User: The target is a CheW-like domain-containing protein from Burkholderiaceae.

Target sequence: MLFLVFELDGERYALDAREIVRVLPLQPVRAFAGTPPYIAGVIDHEGAPVPVIDMAMLALGRPARMLMSTRLVLVDDNAPAASNVVSAAGESVPPRRIALLLECATRTQTLAPEAFAEAGIATPEARWLGPVARDAHGFVQWVKVGQLLDERVRALLFPDPPTWRDAASGNVSPTGRAP

Starting minibinder: MKTIKELLEEELKEFLKNQKNIFKINYFIYKVKSLQSFDYEEDFKKIEDEEDKEIYEKIFVKSIKEQIKEIKEEVKQ

Co-folded model of the target and the binder:
Amino acid sequence: MLFLVFELDGERYALDAREIVRVLPLQPVRAFAGTPPYIAGVIDHEGAPVPVIDMAMLALGRPARMLMSTRLVLVDDNAPAASNVVSAAGESVPPRRIALLLECATRTQTLAPEAFAEAGIATPEARWLGPVARDAHGFVQWVKVGQLLDERVRALLFPDPPTWRDAASGNVSPTGRAP
Amino acid sequence: MKTIKELLEEELKEFLKNQKNIFKINYFIYKVKSLQSFDYEEDFKKIEDEEDKEIYEKIFVKSIKEQIKEIKEEVKQ
């Protein structure tokens, strides 16, 4: 399997390349109030706001350094739960996208999935930490993209868009309308 | 196939040939140099699976071409 490899303070992490939509250079991130500290804000991507996760803040409790090797990596959030992205008539429903702010994201590597083993340590507060492989350079840890956000944070970042059609379909407040 | 480095060098050379505004030149050089921080060429040579080669092309090569196009549009304003 092809992985994008990034580093945080000398620790190597692997991101499944099949979850990546695009690798972007750094761009300004607009702050977004009322989120956990690891939500750096939003970027504009093709006219849509995309939330940014600061992986250095998430993993280490410090802001990511803005270096030439630092990248924004656009991924699809939880692809199995958002699998209704294209209708049979070709209607495109964009998946929920997030951007990962990654230090030292300049290498790719092919790793066998079988080379990864569970760390044997439960990390319920960091469920995004997946299994670990070893190579000639030391350990590399698989990042589980679908485990980066909990549902509370997802609801904050991706509120259901209010539409008059959704209100007409029965998601209205109880107002005494029969049947 | 051109490498990402060769692609970036060609785009920089062409931009400098036609542009005289020093602020636009400095902005373009800064943005393009941030793209040059990717060193995926040697890693690509190690990929044997054809699906993985297609993923690599989609993620990195196509993305670089699109980013260069966006930078050129920003400079036109």
């Amino acid at each position: 399997m092809l992985f994008l490899v990034f580093e945080l303070d000398g620790e190597r992490y692997a991101l499944d390349a099949r979850e990546i939509v695009r690798v972007l250079p750094l761009q300004p991130v607009r702050a977004f109030a009322g989120t956990p500290p690891y939500i750096a804000g939003v970027i504009d991507h093709e006219g849509a706001p995309v939330p940014v996760i600061d992986m250095a803040m998430l993993a280490l409790g410090r802001p990511a350094r803005m270096l030439m090797s630092t990248r924004l990596v656009l991924v699809d959030d939880n692809a199995p739960a958002a699998s209704n992205v294209v209708s049979a008539a070709g209607e495109s429903v964009p998946p929920r996208r997030i951007a990962l702010l990654l230090e030292c994201a300049t290498r790719t590597q092919t790793l066998a999935p079988e080379a990864f083993a569970e760390a044997g340590i439960a990390t319920p507060e960091a469920r995004w930490l997946g299994p670990v492989a070893r190579d000639a350079h030391g350990f590399v840890q698989w990042v589980k993209v679908g485990q980066l956000l909990d549902e509370r944070v997802r609801a904050l970042l991706f509120p259901d868009p209010p539409t008059w059609r959704d209100a007409a379909s029965g998601n209205v407040s109880p107002t005494g309308r029969a049947p | 196939m051109k490498t990402i480095k060769e692609l970036l060098e060609e785009e920089l050379k062409e931009f400098l040939k036609n542009q005289k505004n020093i602020f636009k030149i400095n902005y373009f050089i800064y943005k393009v140099k941030s793209l040059q921080s990717f060193d995926y060429e040697e890693d690509f040579k190690k990929i044997e699976d054809e699906e993985d080669k297609e993923i690599y092309e989609k993620i990195f090569v196509k993305s670089i071409k699109e980013q260069i196009k966006e930078i050129k549009e920003e400079v036109k304003q």

All structures and binding effects discussed here are computed, not measured.

The first candidate is Ser37→Glu in the binder's second helix. The serine hydrogen-bonds to the target's Arg71 and Met68 backbone. What happens?

Model: Predicted affinity holds about level, and the starting design remains the baseline. Glu37 gives up those bonds and rests against target Thr106, while binder Ser34 picks up contact with Met68. The gains and losses may cancel.

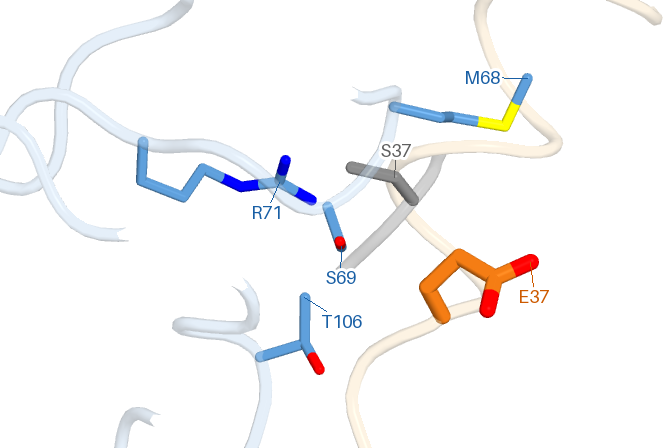
Ser37→Glu, with the old side chain gray, the new one orange, and target Met68, Ser69, Arg71 and Thr106 blue. The close-ups each come from a single predicted structure, whose polar contacts are dashed; only those that persist from model to model count as bonds in the text.

User: What about Tyr56→Leu with Glu66→Ile, both in helix 4? Tyr56 lies against target Leu2, and Glu66 forms a salt bridge with target Arg22.

Model: Computed binding goes down sharply, so neither edit is kept. The binder cannot be placed reliably on the target, leaving its new contacts unknown. Losing the aromatic ring, the charge pair or both could be responsible.

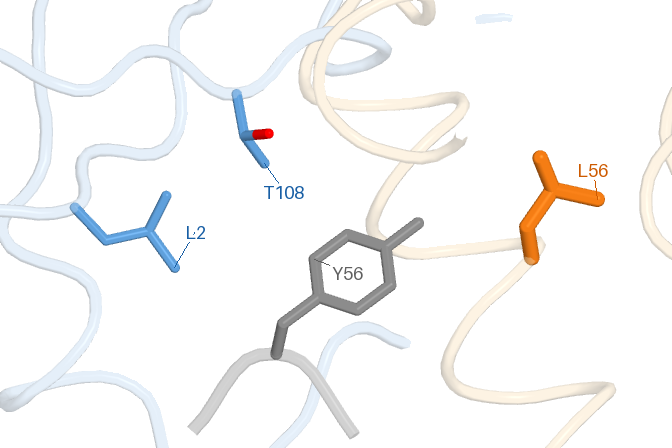
Tyr56→Leu overlaid on the baseline's pose, with target Leu2 and Thr108.

User: Ile59, also in helix 4, touches target Ala17 and Ile20. How does Ile59→Val fare?

Model: Predicted affinity rises, and this becomes the baseline. Val59 keeps only the Ile20 contact, while binder Ser63 now nestles against target Val23. A smaller branched side chain may let the helix settle more closely.

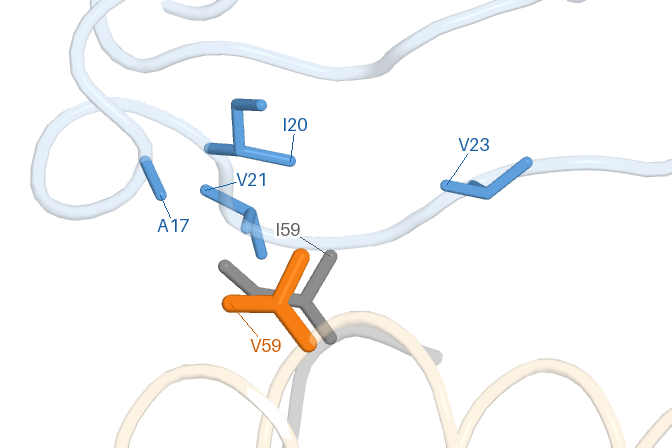
Ile59→Val beside target Ala17, Ile20, Val21 and Val23.

User: Next are Lys33→Gly and Val59→Tyr. Lys33, in helix 2, only grazes target Met68, and Val59 sits on target Ile20.

Model: The pair is strongly disfavored by the calculation and is dropped. No dependable bound arrangement emerges. Tyrosine may crowd a site that suits valine, and glycine may loosen helix 2, but their effects cannot be separated.

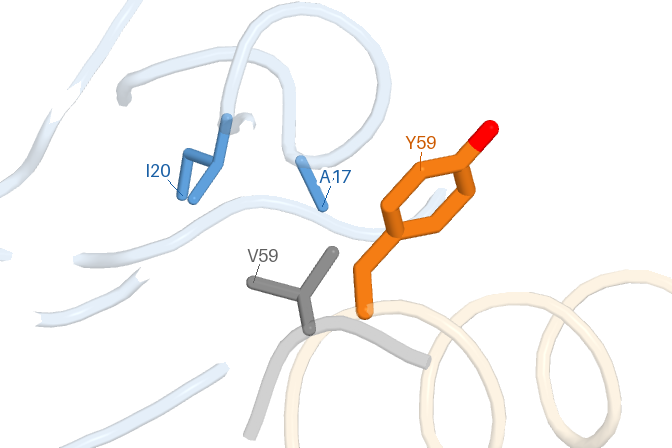
Val59→Tyr beside target Ala17 and Ile20.

User: And Lys31→Ile with Gln67→Thr? Lys31, in helix 2, has no lasting target contact. Gln67, in helix 4, hydrogen-bonds to the target's Val23 backbone and touches its Pro25.

Model: This candidate outperforms the baseline in silico, and both edits carry forward. Ile31 and Thr67 both meet Pro25, and Thr67 hydrogen-bonds to target Arg22. Binder Tyr30 also reaches target Met68. Extra nonpolar cover on the proline could help, as could the new bond.

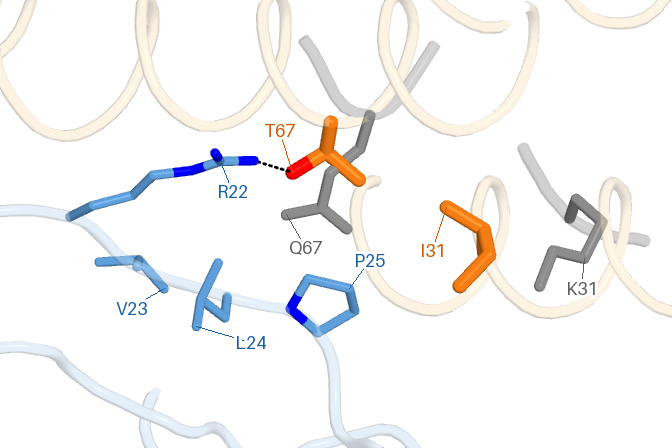
Gln67→Thr and Lys31→Ile near target Arg22, Val23, Leu24 and Pro25.

User: What do Ser63→Asn and Glu70→Leu do in helix 4? Ser63 touches target Val23 and bonds to its backbone, while Glu70 pairs with target Arg22.

Model: Predicted affinity falls steeply, so the baseline stands. Asn63 retains the backbone bond but leans on Arg22, and Leu70 finds no steady partner. The lost salt bridge is a plausible cause, though asparagine may also fit less snugly than serine.

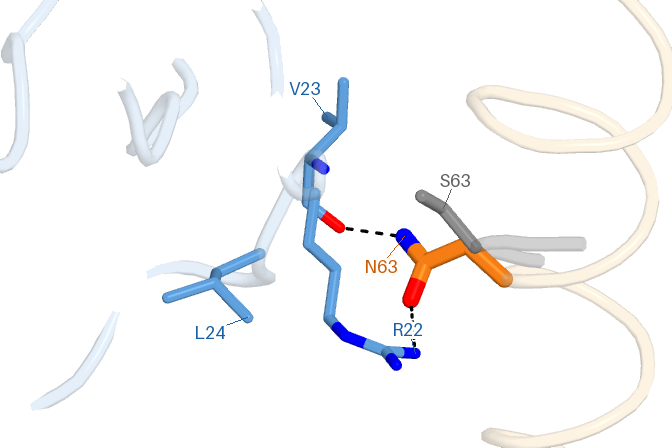
Ser63→Asn with target Arg22, Val23 and Leu24.

User: Phe60, in helix 4, contacts target Leu4, Ala17, Ile20, Val23 and Thr108. What about Phe60→Ile?

Model: It is predicted to be harmless here, but offers no gain and is not adopted. Of those partners, Ile60 reaches only Thr108. The contacts do not explain why losing so much packing is tolerated.

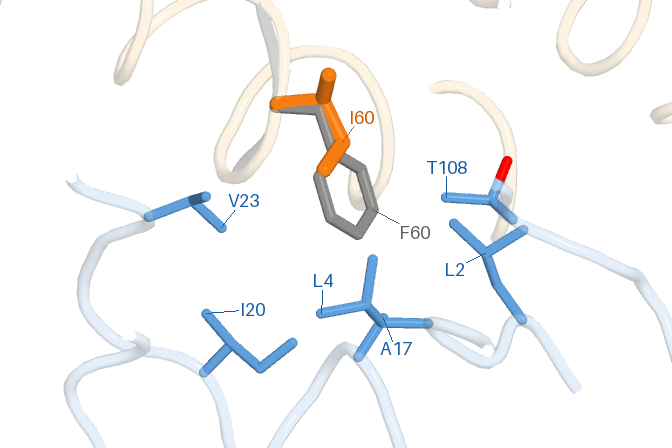
Phe60→Ile among target Leu2, Leu4, Ala17, Ile20, Val23 and Thr108.

User: Binder Ser37 currently hydrogen-bonds to target Arg71. How does Ser37→Met compare?

Model: Computed binding goes up, and Met37 joins the baseline. It trades that bond for packing against Met68 and Ser69 in a target loop. Its flexible, nonpolar chain probably suits this loop better than serine or the earlier glutamate.

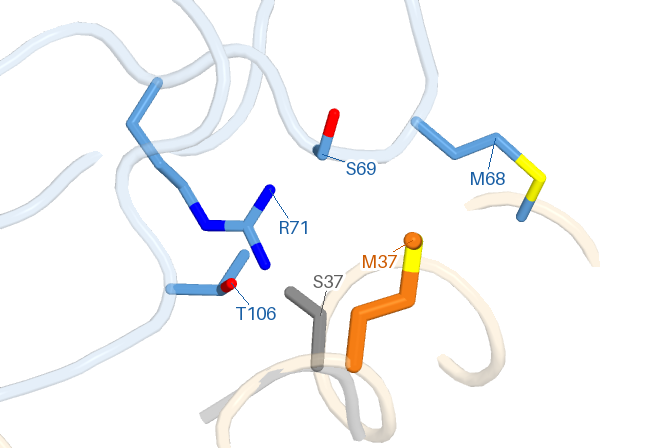
Ser37→Met near target Met68, Ser69, Arg71 and Thr106.

User: Now Glu11→Leu with Asp43→Gln. Glu11, in helix 1, has no steady target contact. Asp43, in helix 3, forms a salt bridge with the target's Arg107 and bonds to its Thr108 backbone.

Model: The pair is favored by the calculation and becomes the baseline. Gln43 loses the salt bridge but hydrogen-bonds to both the backbone and side chain of Thr108. Binder Asp52 gains a bond to the target's Leu2 backbone. Glutamine's longer reach may help, although Leu11, still without a target partner, could contribute indirectly.

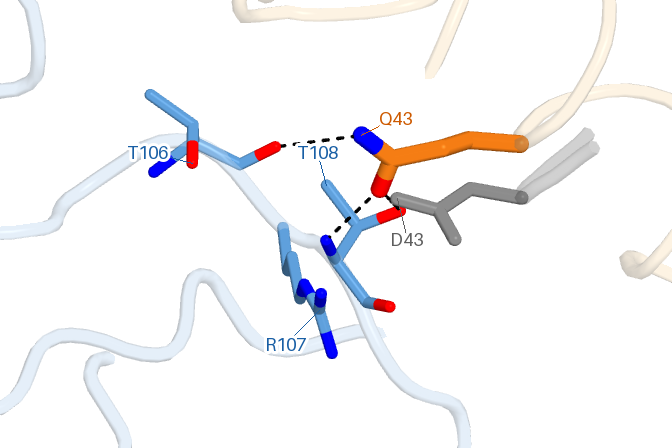
Asp43→Gln alongside target Thr106, Arg107 and Thr108.

User: What of Phe38→Tyr with Thr67→Gln? Phe38, in a binder loop, rests on target Thr106 and Thr108. Thr67 engages target Arg22 and Pro25.

Model: This candidate underperforms badly in silico and is set aside. Tyr38 bonds to the Thr106 backbone and shifts from Thr108 to target Arg107. Gln67 swaps the Arg22 bond for one to the target's Val23 backbone. Binder Gln43 and Asp52 also lose hydrogen bonds, so either edit may disturb the wider fit.

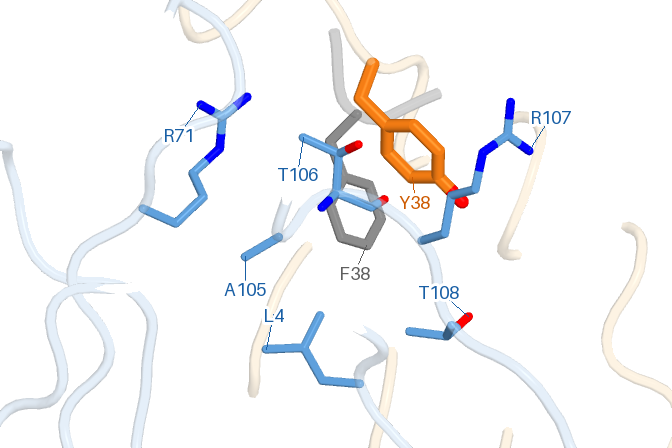
Phe38→Tyr with target Leu4, Arg71 and Ala105 through Thr108.

User: And Met37→Gly with Ile55→Leu? Met37 covers target Met68 and Ser69, while Ile55, in helix 4, meets target Leu2, Ala17 and Arg18.

Model: Together they are predicted to be very harmful, and neither is kept. Leu55 has the same partners, but Gly37 hardly reaches the target, and binder Ser34 loses its hold on Met68 and a bond to target Arg71. That points toward glycine weakening the helix 2 patch, without clearing leucine.

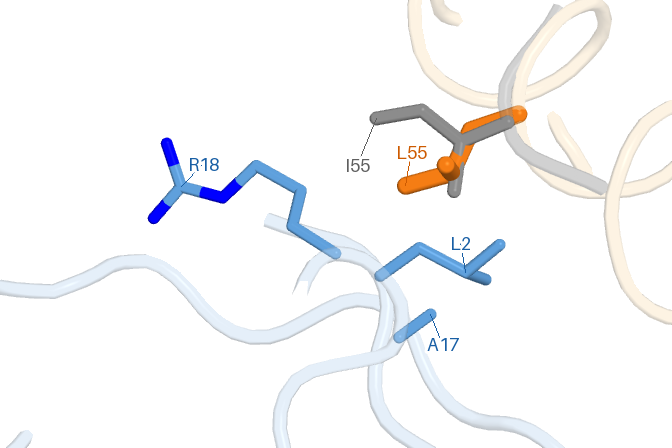
Ile55→Leu beside target Leu2, Ala17 and Arg18.

User: Binder Gln43 hydrogen-bonds to target Thr108. What does Gln43→Glu change?

Model: Computed binding is about the same, and glutamine stays. Glu43 preserves the Thr108 bonds and touches target Arg107. Since an acid is tolerated, removing aspartate's charge is unlikely to explain the earlier gain.

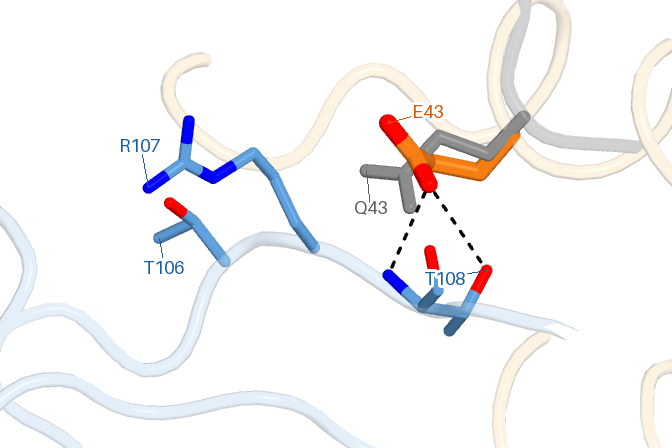
Gln43→Glu alongside target Thr106, Arg107 and Thr108.

User: Suppose Phe38→Tyr comes with Glu66→Ala. Phe38 touches target Thr106 and Thr108, and Glu66 pairs with target Arg22.

Model: Predicted affinity falls a long way, leaving the baseline unchanged. Tyr38 lies against target Arg71 and Thr106, while Ala66 merely brushes Arg22. The missing salt bridge and the added hydroxyl are both suspects. Each position features in another large drop, but neither is edited alone.

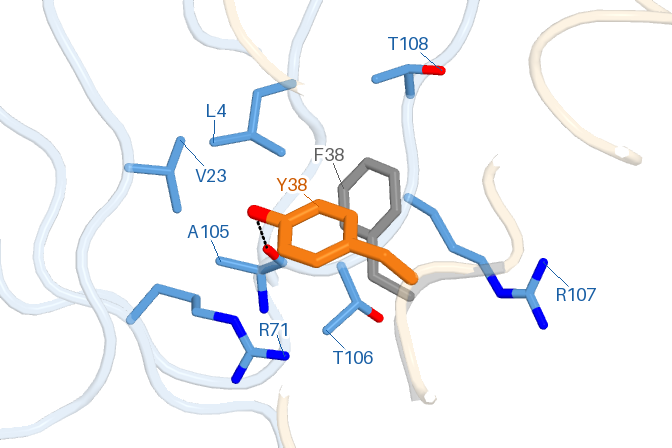
Phe38→Tyr among target Leu4, Val23, Arg71 and Ala105 through Thr108.

User: How about Gln43→Met with Glu51→His? Gln43 bonds to target Thr108, and Glu51, in helix 4, skims target Arg18.

Model: The calculation shows no real preference, so the baseline holds. Met43 replaces the Thr108 bonds with packing against target Arg107, and His51 makes no stable contact. Those bonds seem replaceable, perhaps because the new packing compensates.

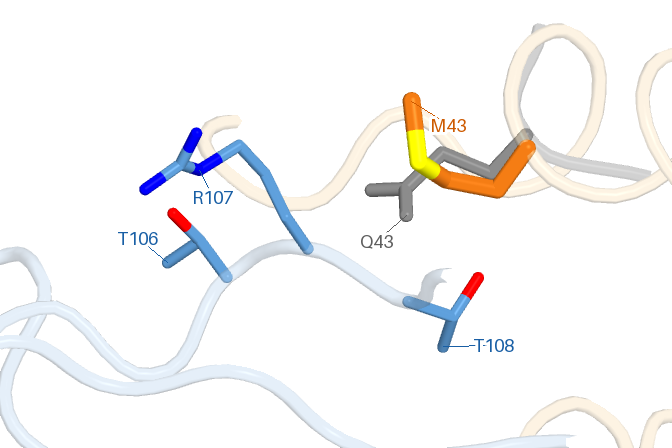
Gln43→Met alongside target Thr106, Arg107 and Thr108.

User: Ser34, in helix 2, touches target Met68, bonds to its backbone, and bonds to target Arg71 through both its own backbone and side chain. What follows from Ser34→Asn?

Model: Computed binding goes down markedly, and serine is retained. Asn34 keeps the bonds involving backbone atoms but loses the Met68 packing and the side-chain bond to Arg71. A small hydroxyl seems to fit here in a way the larger amide cannot.

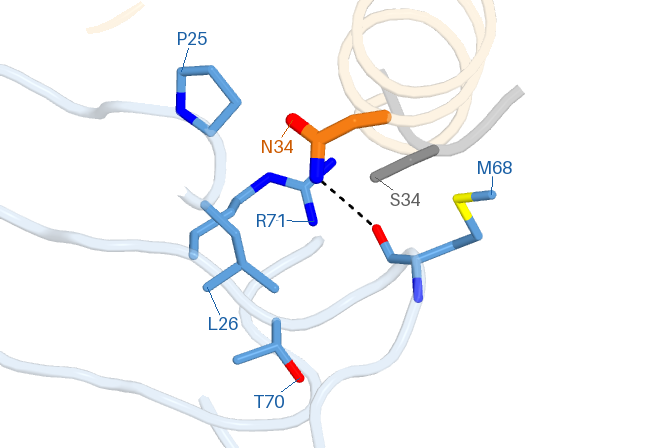
Ser34→Asn near target Pro25, Leu26, Met68, Thr70 and Arg71.

User: What does Phe60→Ile do on the present baseline? The ring still contacts target Leu4, Ala17, Ile20, Val23 and Thr108.

Model: Here it is heavily disfavored by the calculation, so phenylalanine stays. Ile60 again holds only Thr108, and binder Ser34 loses its packing against target Met68. Uncovering the hydrophobic patch may be costly, but the same edit is neutral on the earlier baseline. Its effect apparently depends on the intervening edits, in a way the contacts do not settle.

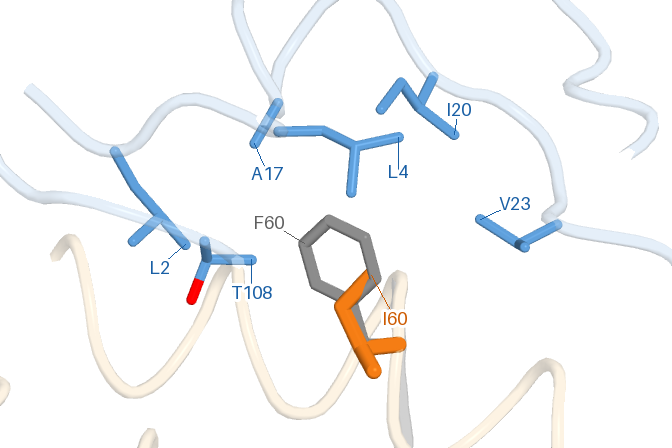
Phe60→Ile with target Leu2, Leu4, Ala17, Ile20, Val23 and Thr108.

User: Binder Tyr56 lies against target Leu2 and Thr108. What about Tyr56→Phe?

Model: Predicted affinity is essentially unchanged, and tyrosine remains. Phe56 keeps the same partners, suggesting that the ring does the packing and the hydroxyl is dispensable.

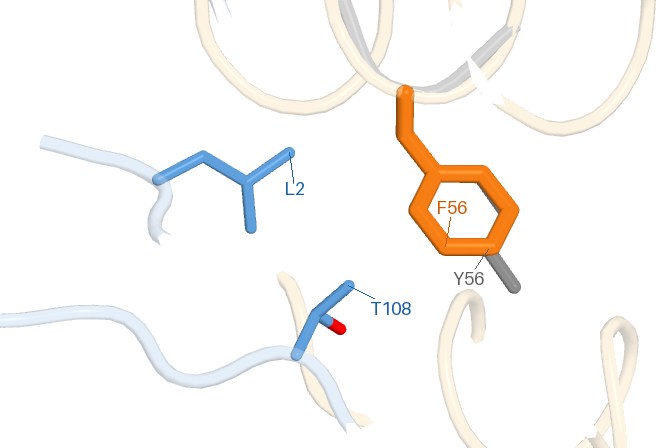
Tyr56→Phe beside target Leu2 and Thr108.

User: Which design comes out best overall?

Model: The one carrying Glu11→Leu, Lys31→Ile, Ser37→Met, Asp43→Gln, Ile59→Val and Gln67→Thr. It far outperforms the start in silico, and its interface is modelled with confidence.

Final sequence: MKTIKELLEELLKEFLKNQKNIFKINYFIYIVKSLQMFDYEEQFKKIEDEEDKEIYEKVFVKSIKETIKEIKEEVKQ

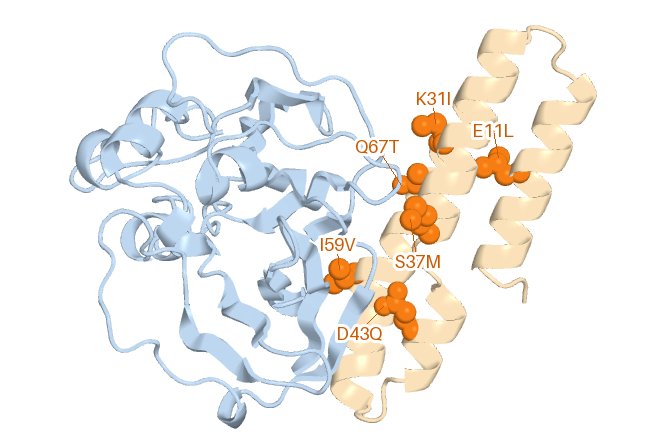
The final complex, with the target pale blue, the binder pale orange, and side chains that differ from the start as orange spheres.

User: What does this target want from a binder?

Model: The predictions favor nonpolar side chains along binder helix 4, facing target Leu2, Leu4, Ala17, Ile20 and Val23. That means an aliphatic residue such as Ile55, either aromatic ring tried at 56, compact valine at 59 and, in the final setting, phenylalanine at 60. Further along, they favor keeping small Ser63 against the target's Val23 backbone, with Glu66, Thr67 and Glu70 offering acidic and polar partners to target Arg22.

At the target's Met68, Ser69 and Arg71, the calculation prefers serine at binder position 34 and methionine at 37. Binder Phe38 covers target Thr106 and Thr108, while position 43 is more permissive, accepting glutamine, glutamate or methionine.

The clearest edits to avoid in the final design are Ser34→Asn and Phe60→Ile. The predictions also argue against glycine in helix 2, tyrosine at 38 or 59, and removing the acids near target Arg22, though these warnings rest on paired edits and are less certain.